Designing a nanobody against a Pasteurellaceae winged helix-turn-helix protein

An aspartate lies on a β-strand of the target, its backbone hydrogen-bonded to CDR3 of the starting nanobody. The target is a winged helix-turn-helix domain-containing protein from Pasteurellaceae, possibly just one domain of it.

Target sequence: MENINPNEKQSQSQNAQILAFMQNGGRITSLEALEKFACLRLSARIKDLRDRGYAVCDEFITVPSGKRVKQYFIEVAE

Starting nanobody: EVQLVESGGGVVQPGGSLRLSCAASGFTDNDGSMYWYRQAAGIERELIASITSSGTTRYADSVKGRFTISRDNSENTMYLQMNSLRAEDTGLYYCVKQRYYSGPGSSSRLVWGQGTLVTVSS

Co-folded model of the target and the binder:
């Protein structure tokens, strides 16, 4: 029997996947979060990660359609 | 121009204590979170502690219970009290602050200090 509800378990899994992606140099938009991780609410997952103390950065980028979308990432300093 | 300057690093024996300080200047607000990262030789930088402008703190498991982060928003400073130091705590310690860039194409980016060296050896 699971100790957490299914919605919280899904969010925890998405948080972990998105965090790992960004820690490995990935940059992610809402569309990519949907495509890669079935995540419909990237901004909520980013808030979860920021609340846990992760230093998540963001900036707007222009996609091929011409739209401006927010891209999230963790800086990899070397 | 924004700047972060760390101080307080040094050489200490195992079990000892150090207090690191970070002076922030040039920032137009105090809303960004602040962080301590460390980097040991040959290892990627590790986020070890964070503190929000409202004072909410988080710690990596490796330092929890031994290190305490704090900030004084009126003096634009952040501190790291490091107790019960171990050899594996040796490394370069960076002060880091989130800076918001407002306006068209707004962003949230990090500003890094130069680092202060902590050496724990017997």
């Amino acid at each position: 029997m699971e100790n957490i509800n299914p919605n919280e378990k899904q969010s925890q899994s998405q948080n972990a996947q998105i965090l790992a992606f960004m820690q490995n140099g990935g940059r992610i938009t809402s569309l990519e979060a949907l495509e890669k991780f079935a995540c419909l609410r990237l901004s909520a997952r980013i808030k979860d990660l920021r609340d846990r103390g992760y230093a998540v950065c963001d900036e707007f980028i222009t996609v091929p359609s011409g739209k401006r979308v927010k891209q999230y990432f963790i800086e990899v300093a070397e | 121009e924004v700047q972060l300057v760390e101080s307080g690093g040094g050489v200490v024996q195992p079990g000892g204590s150090l207090r690191l300080s970070c002076a922030a200047s040039g920032f137009t607000d105090n809303d960004g979170s602040m962080y301590w990262y460390r980097q040991a030789a040959g290892i990627e930088r590790e986020l070890i502690a964070s503190i929000t402008s409202s004072g909410t703190t988080r710690y990596a498991d490796s330092v929890k219970g031994r290190f305490t982060i704090s900030r004084d928003n009126s003096e634009n400073t952040m501190y790291l009290q490091m107790n019960s130091l171990r050899a594996e705590d040796t490394g370069l310690y960076y002060c880091v602050k989130q800076r918001y860039y407002s306006g068209p194409g707004s962003s949230s980016r990090l500003v890094w200090g130069q680092g202060t060296l902590v050496t724990v050896s017997s």

All structures and outcomes here are computed, and none has been checked by experiment. Numbering runs sequentially along each chain and follows no antibody scheme. Swaps are always in the binder, and each mutant is built from and compared with the template, the best design so far.

1. In CDR3, S107 rests against target E59, and the backbone of S108 hydrogen-bonds to that aspartate, target D58. Would the nanobody be expected to bind better or worse after S107N/S108I?

Result: Worse, by prediction, so the starting design remains the template. The mutant has no reliable placement on the target, leaving no contacts to show which swap is responsible.

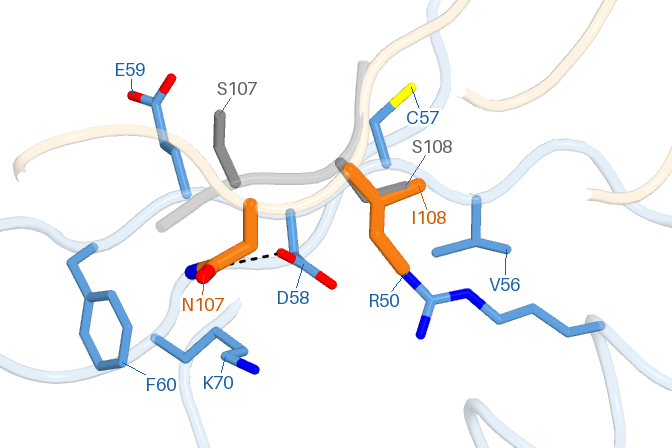
S107N/S108I near target D58, E59 and F60, with old side chains gray, new ones orange and target residues blue. These views use one predicted model apiece and draw its polar contacts as dashes; the description keeps to bonds found in a majority of the models.

2. S33 in CDR1 and T57 in CDR2 have no steady partner, while R58 in CDR2 hydrogen-bonds to the backbone of target D51 and lies against target R52 and G53. Does S33Q/T57A/R58H leave predicted binding better or worse?

Result: Better, and all three swaps enter the template. Q33 hydrogen-bonds to the backbone of target R50, H58 keeps the arginine's contacts, and A57 stays unengaged. Binder E44 now meets target A77, while binder Q98 loses its bond to the backbone of target V56. Glutamine's longer reach may explain the gain, but the swaps are not separated.

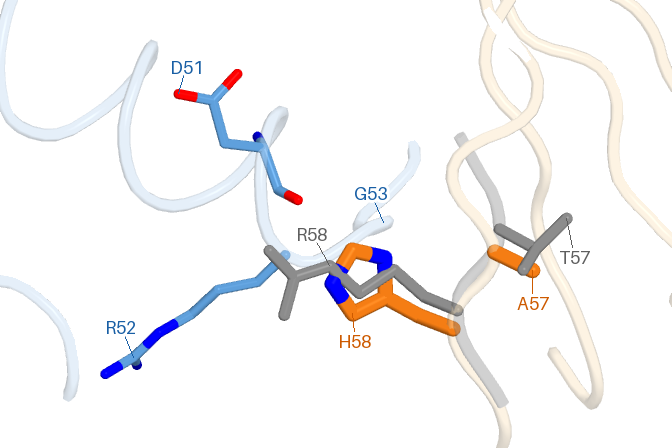
R58H and T57A beside target D51, R52 and G53.

3. S107 and S108 meet target E59 and D58, and L110, also in CDR3, nestles against target A55, C57 and E75. What do you predict S107D/S108L/L110V does to target engagement?

Result: Probably much weaker engagement, and the mutant is dropped. No convincing complex emerges. Aspartate may repel target E59, though either other swap could also be responsible.

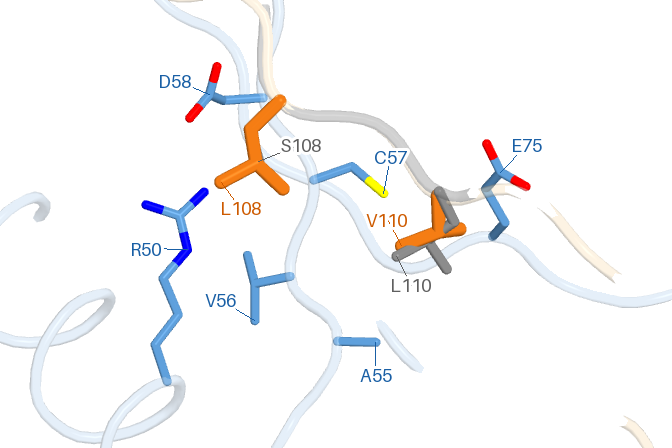
S108L and L110V with target A55, C57, D58 and E75.

4. S108 holds target D58 through its own backbone alone. Would the modelled binding be better or worse after S108T?

Result: Better, and T108 joins the template. The backbone bonds persist and the side chain adds a hydrogen bond to target D58, although binder E44 leaves target A77. Threonine's branching favors an extended backbone and plausibly holds its hydroxyl toward the aspartate more steadily than serine can.

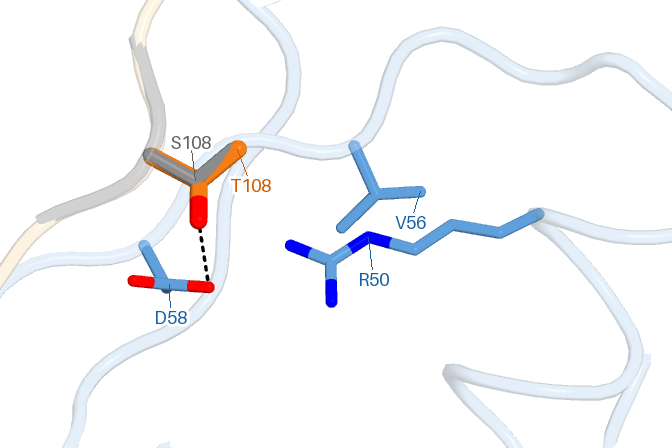
S108T with target R50, V56 and D58.

5. Y35 in CDR1 leans on target A55, S106 in CDR3 grazes target D58, E59, F60 and K70, and S107 touches target E59. Is Y35W/S106T/S107E expected to bind better or worse than the template?

Result: Far worse in the prediction, with no dependable binding geometry. The template stands. Tryptophan's bulk or a glutamate beside target E59 could be the cause.

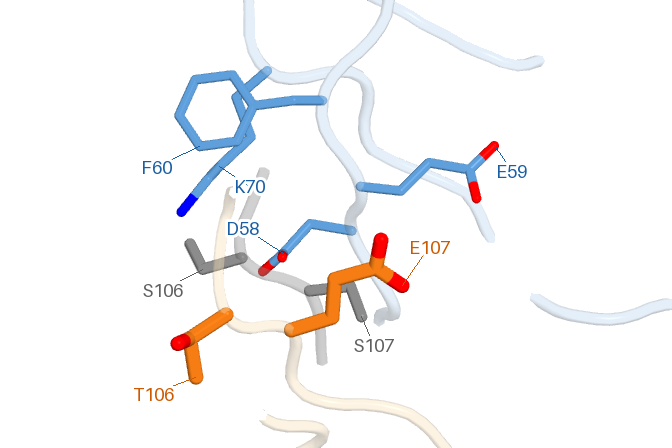
S106T and S107E, laid onto the template's pose, with target D58, E59, F60 and K70.

6. Q33 bonds to the backbone of target R50, S106 skims the target strand, and the T108 hydroxyl bonds to target D58. What consequence would you predict for Q33S/S106A/T108S?

Result: Probably weaker engagement, so nothing is kept. The side-chain hydrogen bonds at binder positions 33 and 108 disappear. A106 settles against target F60 and binder Q98 regains its bond to target V56, but these apparently fail to compensate.

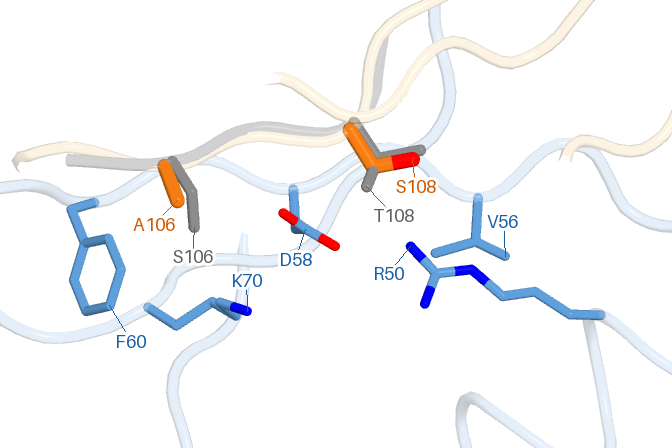
T108S and S106A near target D58, F60 and K70.

7. G105 in CDR3 only brushes target F60 and R68. Would the nanobody be predicted to bind better or worse after G105P?

Result: Neither; predicted binding is similar, and the template keeps glycine. P105 lies more fully against both target residues, but that added contact seems to bring little by itself.

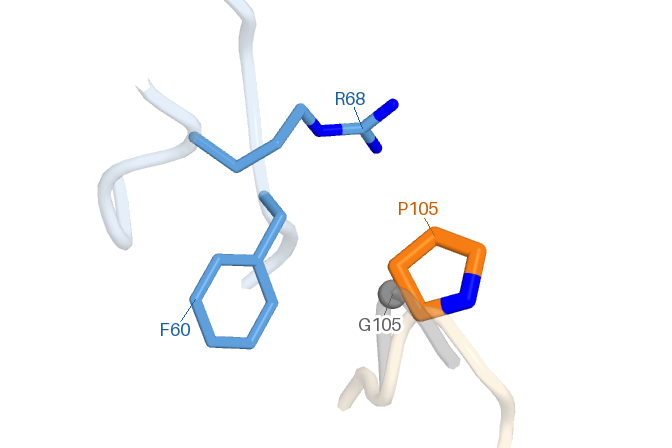
G105P beside target F60 and R68.

8. In the current template, H58 rests against target R52. Does H58Q leave computed binding better or worse?

Result: Worse, so histidine stays. Q58 touches target R52 and also G53, so the contacts do not explain the decline.

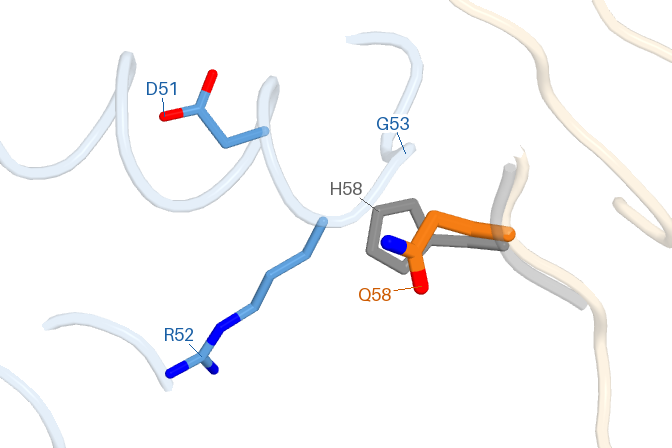
H58Q with target D51, R52 and G53.

9. T108 bonds to target D58 through both backbone and hydroxyl. What do you predict for engagement after T108I?

Result: Probably weaker engagement, and threonine stays. I108 keeps the backbone bonds, but its side chain merely presses against target D58. Since isoleucine is also branched, the likely cost is trading a hydroxyl for hydrocarbon beside a charged group.

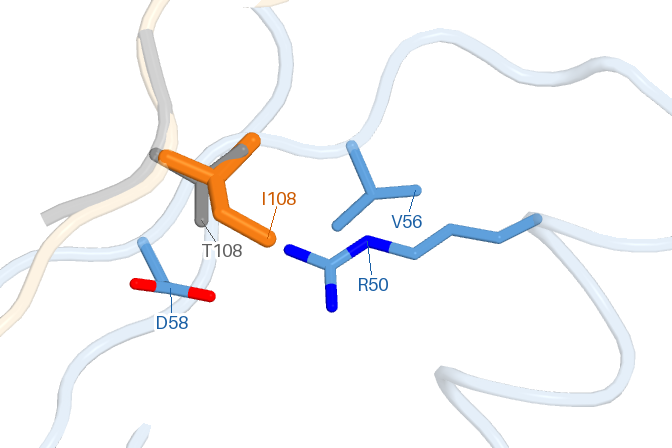
T108I with target R50, V56 and D58.

10. S50 in CDR2 touches target G53 and bonds to its backbone, and S107 meets target E59. R109 in CDR3 forms salt bridges with target E59 and E75 and lies on target F73. Would you expect better or worse binding after S50G/S107T/R109Q?

Result: Far worse, as modelled, and the mutant is discarded. It cannot be placed with confidence. Removing a hydroxyl and a positive charge plausibly loosens separate anchors, though their shares are unknown.

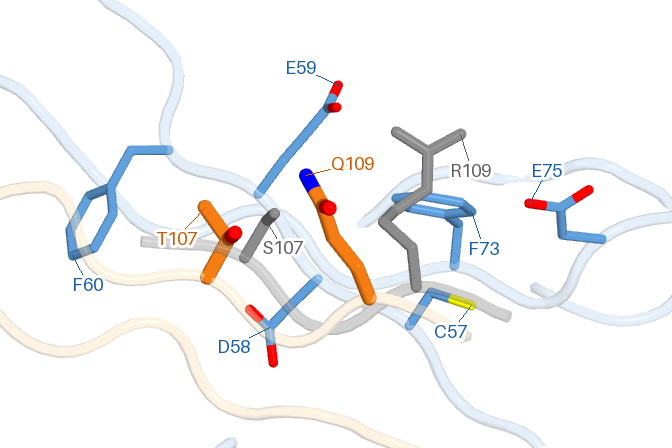
R109Q and S107T near target E59, F73 and E75.

11. L110 sits against target A55, C57 and E75. Does L110I leave predicted binding better or worse than the template's?

Result: Worse, so leucine remains. I110 keeps target C57 and E75 but loses A55. Binder R109 also loses its salt bridge to target E75, while binder L47 gains contact with target Y54. Branching nearer the backbone probably fits this patch less well.

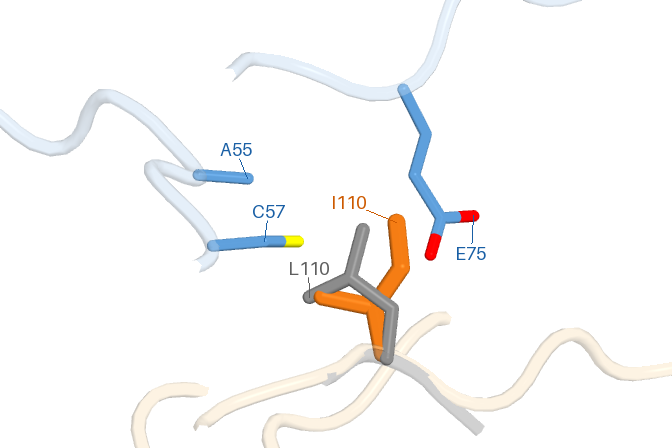
L110I with target A55, C57 and E75.

12. G105 lightly touches target F60 and R68, and S106 makes only glancing contact with target D58, E59, F60 and K70. What do you predict G105P/S106E does to engagement?

Result: Probably stronger engagement, and both swaps enter the template. P105 rests on target E59, while E106 lies against target F60 and forms a backbone-to-backbone hydrogen bond with it. Binder R109 also comes near the like-charged target R27. Proline alone changes little, so the gain likely comes from E106 extending the pairing along the strand, perhaps with proline's help.

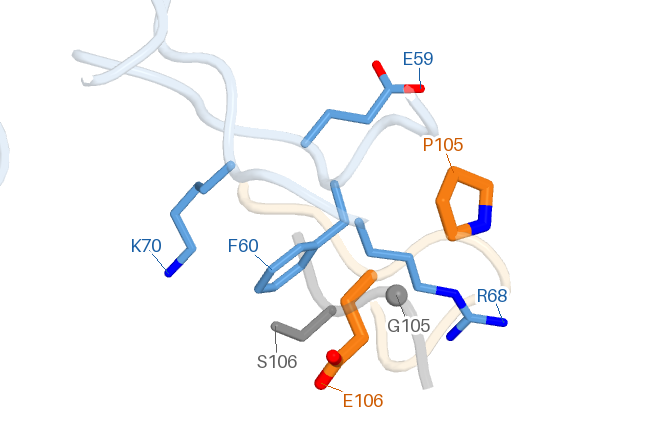
G105P/S106E with target E59, F60, R68 and K70.

13. E106 contacts target F60 and pairs with its backbone. Would modelled binding be better or worse after E106G?

Result: Worse, apparently, and glutamate stays. G106 loses the backbone bond and scarcely reaches target E59 and F60, although binder P105 gains contact with target F60 and R68. Glycine has the atoms for that bond, but may be too flexible to hold them in place.

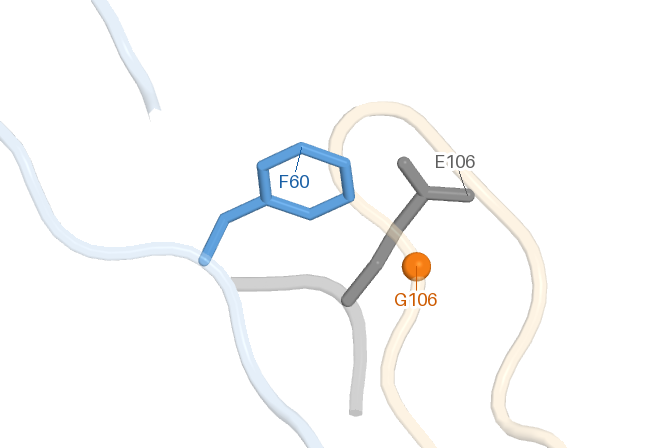
E106G beside target F60.

14. Y35 covers target A55, and T108 hydrogen-bonds to target D58. Is Y35D/T108I predicted to bind better or worse than the template?

Result: Far worse, with no credible bound arrangement, so neither swap is kept. T108I alone causes a smaller setback on an earlier template, which suggests that replacing an aromatic ring with a charge beside target A55 adds harm.

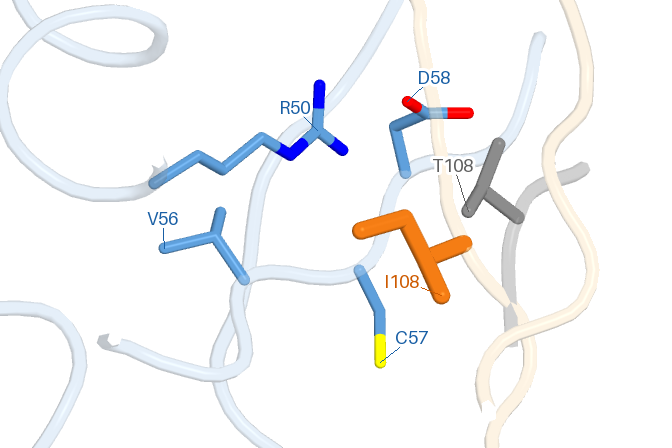
T108I, laid onto the template's pose, with target R50, V56, C57 and D58.

15. P105 touches target E59. R109 forms a salt bridge with that glutamate, lies on target F73 and sits near target R27. What consequence do you predict for P105L/R109Y?

Result: Probably weaker engagement, and the template stands. L105 contacts target F60 and R68, while Y109 hydrogen-bonds to target E59 and rests against it and F73. Binder E106 gains a salt bridge to target K70 but loses its backbone bond to target F60. The new contacts seemingly cannot replace that bond and the arginine's charge.

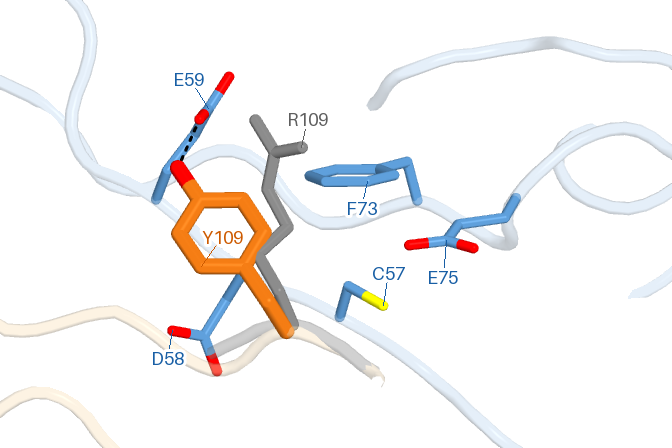
R109Y with target E59, F73 and E75.

16. T108 offers target D58 both backbone bonds and a short polar side chain. Would you expect better or worse binding after T108Q?

Result: Far worse, by prediction, so threonine stays. No trustworthy complex is found. Polarity alone appears insufficient, and glutamine may be too long and flexible where the backbones run so close.

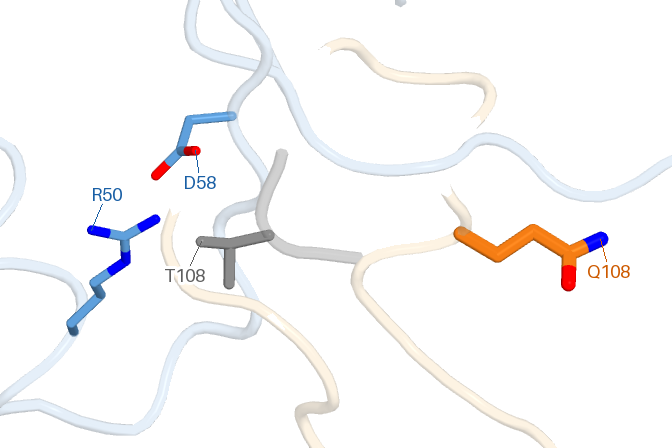
T108Q, laid onto the template's pose, with target R50 and D58.

17. S50 touches target G53, T108 bonds to target D58, and R109 engages target E59 and F73. Does S50G/T108V/R109K leave computed binding better or worse?

Result: Far worse, and the mutant, whose placement is uncertain, is dropped. Valine keeps threonine's shape and lysine keeps arginine's charge, but the hydroxyls and the guanidinium group are gone. Any of these losses could matter.

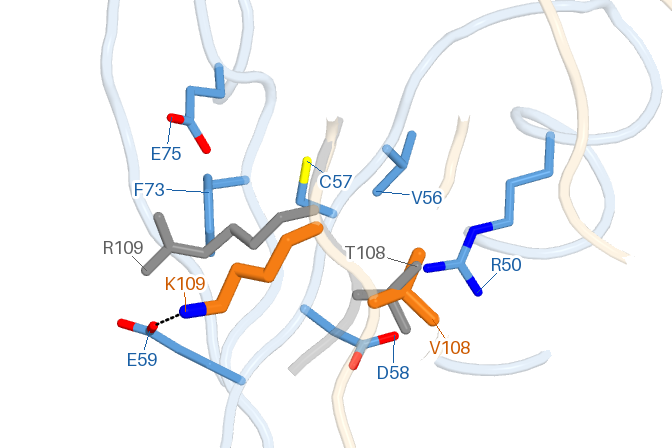
R109K and T108V near target D58, E59, F73 and E75.

18. R109 pairs with target E59 and lies on target F73, close to the positive target R27. What do you predict for engagement after R109Y alone?

Result: Probably weaker engagement, so arginine remains. Y109 only grazes target C57. Binder P105 gains contact with target F60, but binder E106 again loses its backbone bond there. Both tyrosine mutants lose that bond, suggesting that the arginine's salt bridge helps align the loop.

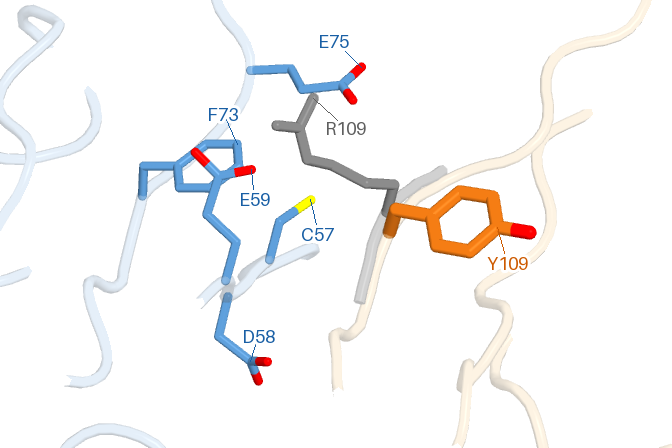
R109Y with target C57, D58, E59, F73 and E75.

19. S50 sits against target G53, while P105 and S107 both touch target E59. Would predicted binding be better or worse after S50Y/P105D/S107Y?

Result: Far worse, and the template is unchanged. No binding mode is well defined. The tyrosines may crowd places that suit serine, and aspartate may repel target E59, but these effects cannot be told apart.

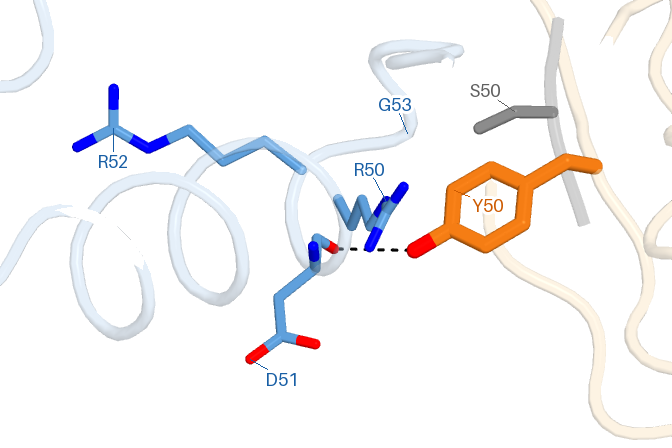
S50Y beside target R50, D51, R52 and G53.

The best design overall is mutant 12, which carries S33Q/T57A/R58H/G105P/S106E/S108T relative to the start. It is predicted to bind far better than the starting nanobody, with moderate confidence in the modelled interface.

Final nanobody: EVQLVESGGGVVQPGGSLRLSCAASGFTDNDGQMYWYRQAAGIERELIASITSSGTAHYADSVKGRFTISRDNSENTMYLQMNSLRAEDTGLYYCVKQRYYSGPPESTRLVWGQGTLVTVSS

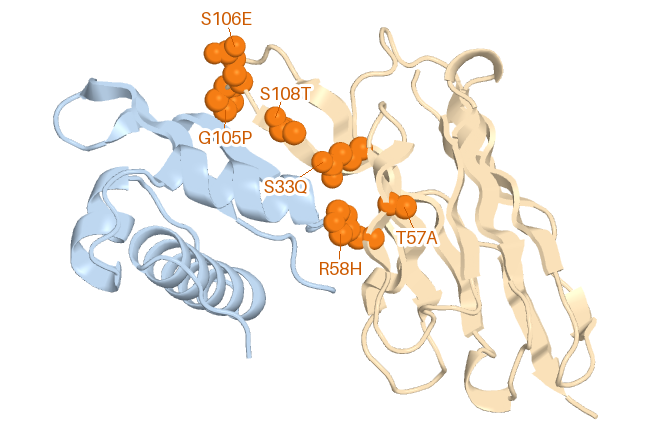
The whole final complex, with the target pale blue, the binder pale orange and side chains that differ from the start as orange spheres.

The predictions favor a binder whose CDR3 runs along the target strand, pairing backbone to backbone with target D58 and F60. At binder position 108 they favor threonine, which is short, branched and able to hydrogen-bond to target D58, over serine, isoleucine and especially glutamine. Glutamate at 106, next to proline at 105, supports the pairing with target F60. Arginine at 109 supplies a salt bridge to target E59 that tyrosine cannot, and leucine at 110 covers target A55, C57 and E75 more fully than isoleucine.

Around that core, binder Q33 reaches the backbone of target R50, and binder H58 is preferred to glutamine against target R52. Binder Y35, S50, S107 and W112 meet target A55, G53, E59 and E75 respectively, though none is tested alone.

The predictions argue against glycine at binder position 106, removing the hydroxyl at 108 and giving up the arginine at 109. More tentatively, since the evidence comes from combined swaps, they disfavor acidic residues at 105 or 107 beside target E59, and replacing binder Y35 or the small serines at 50 and 107.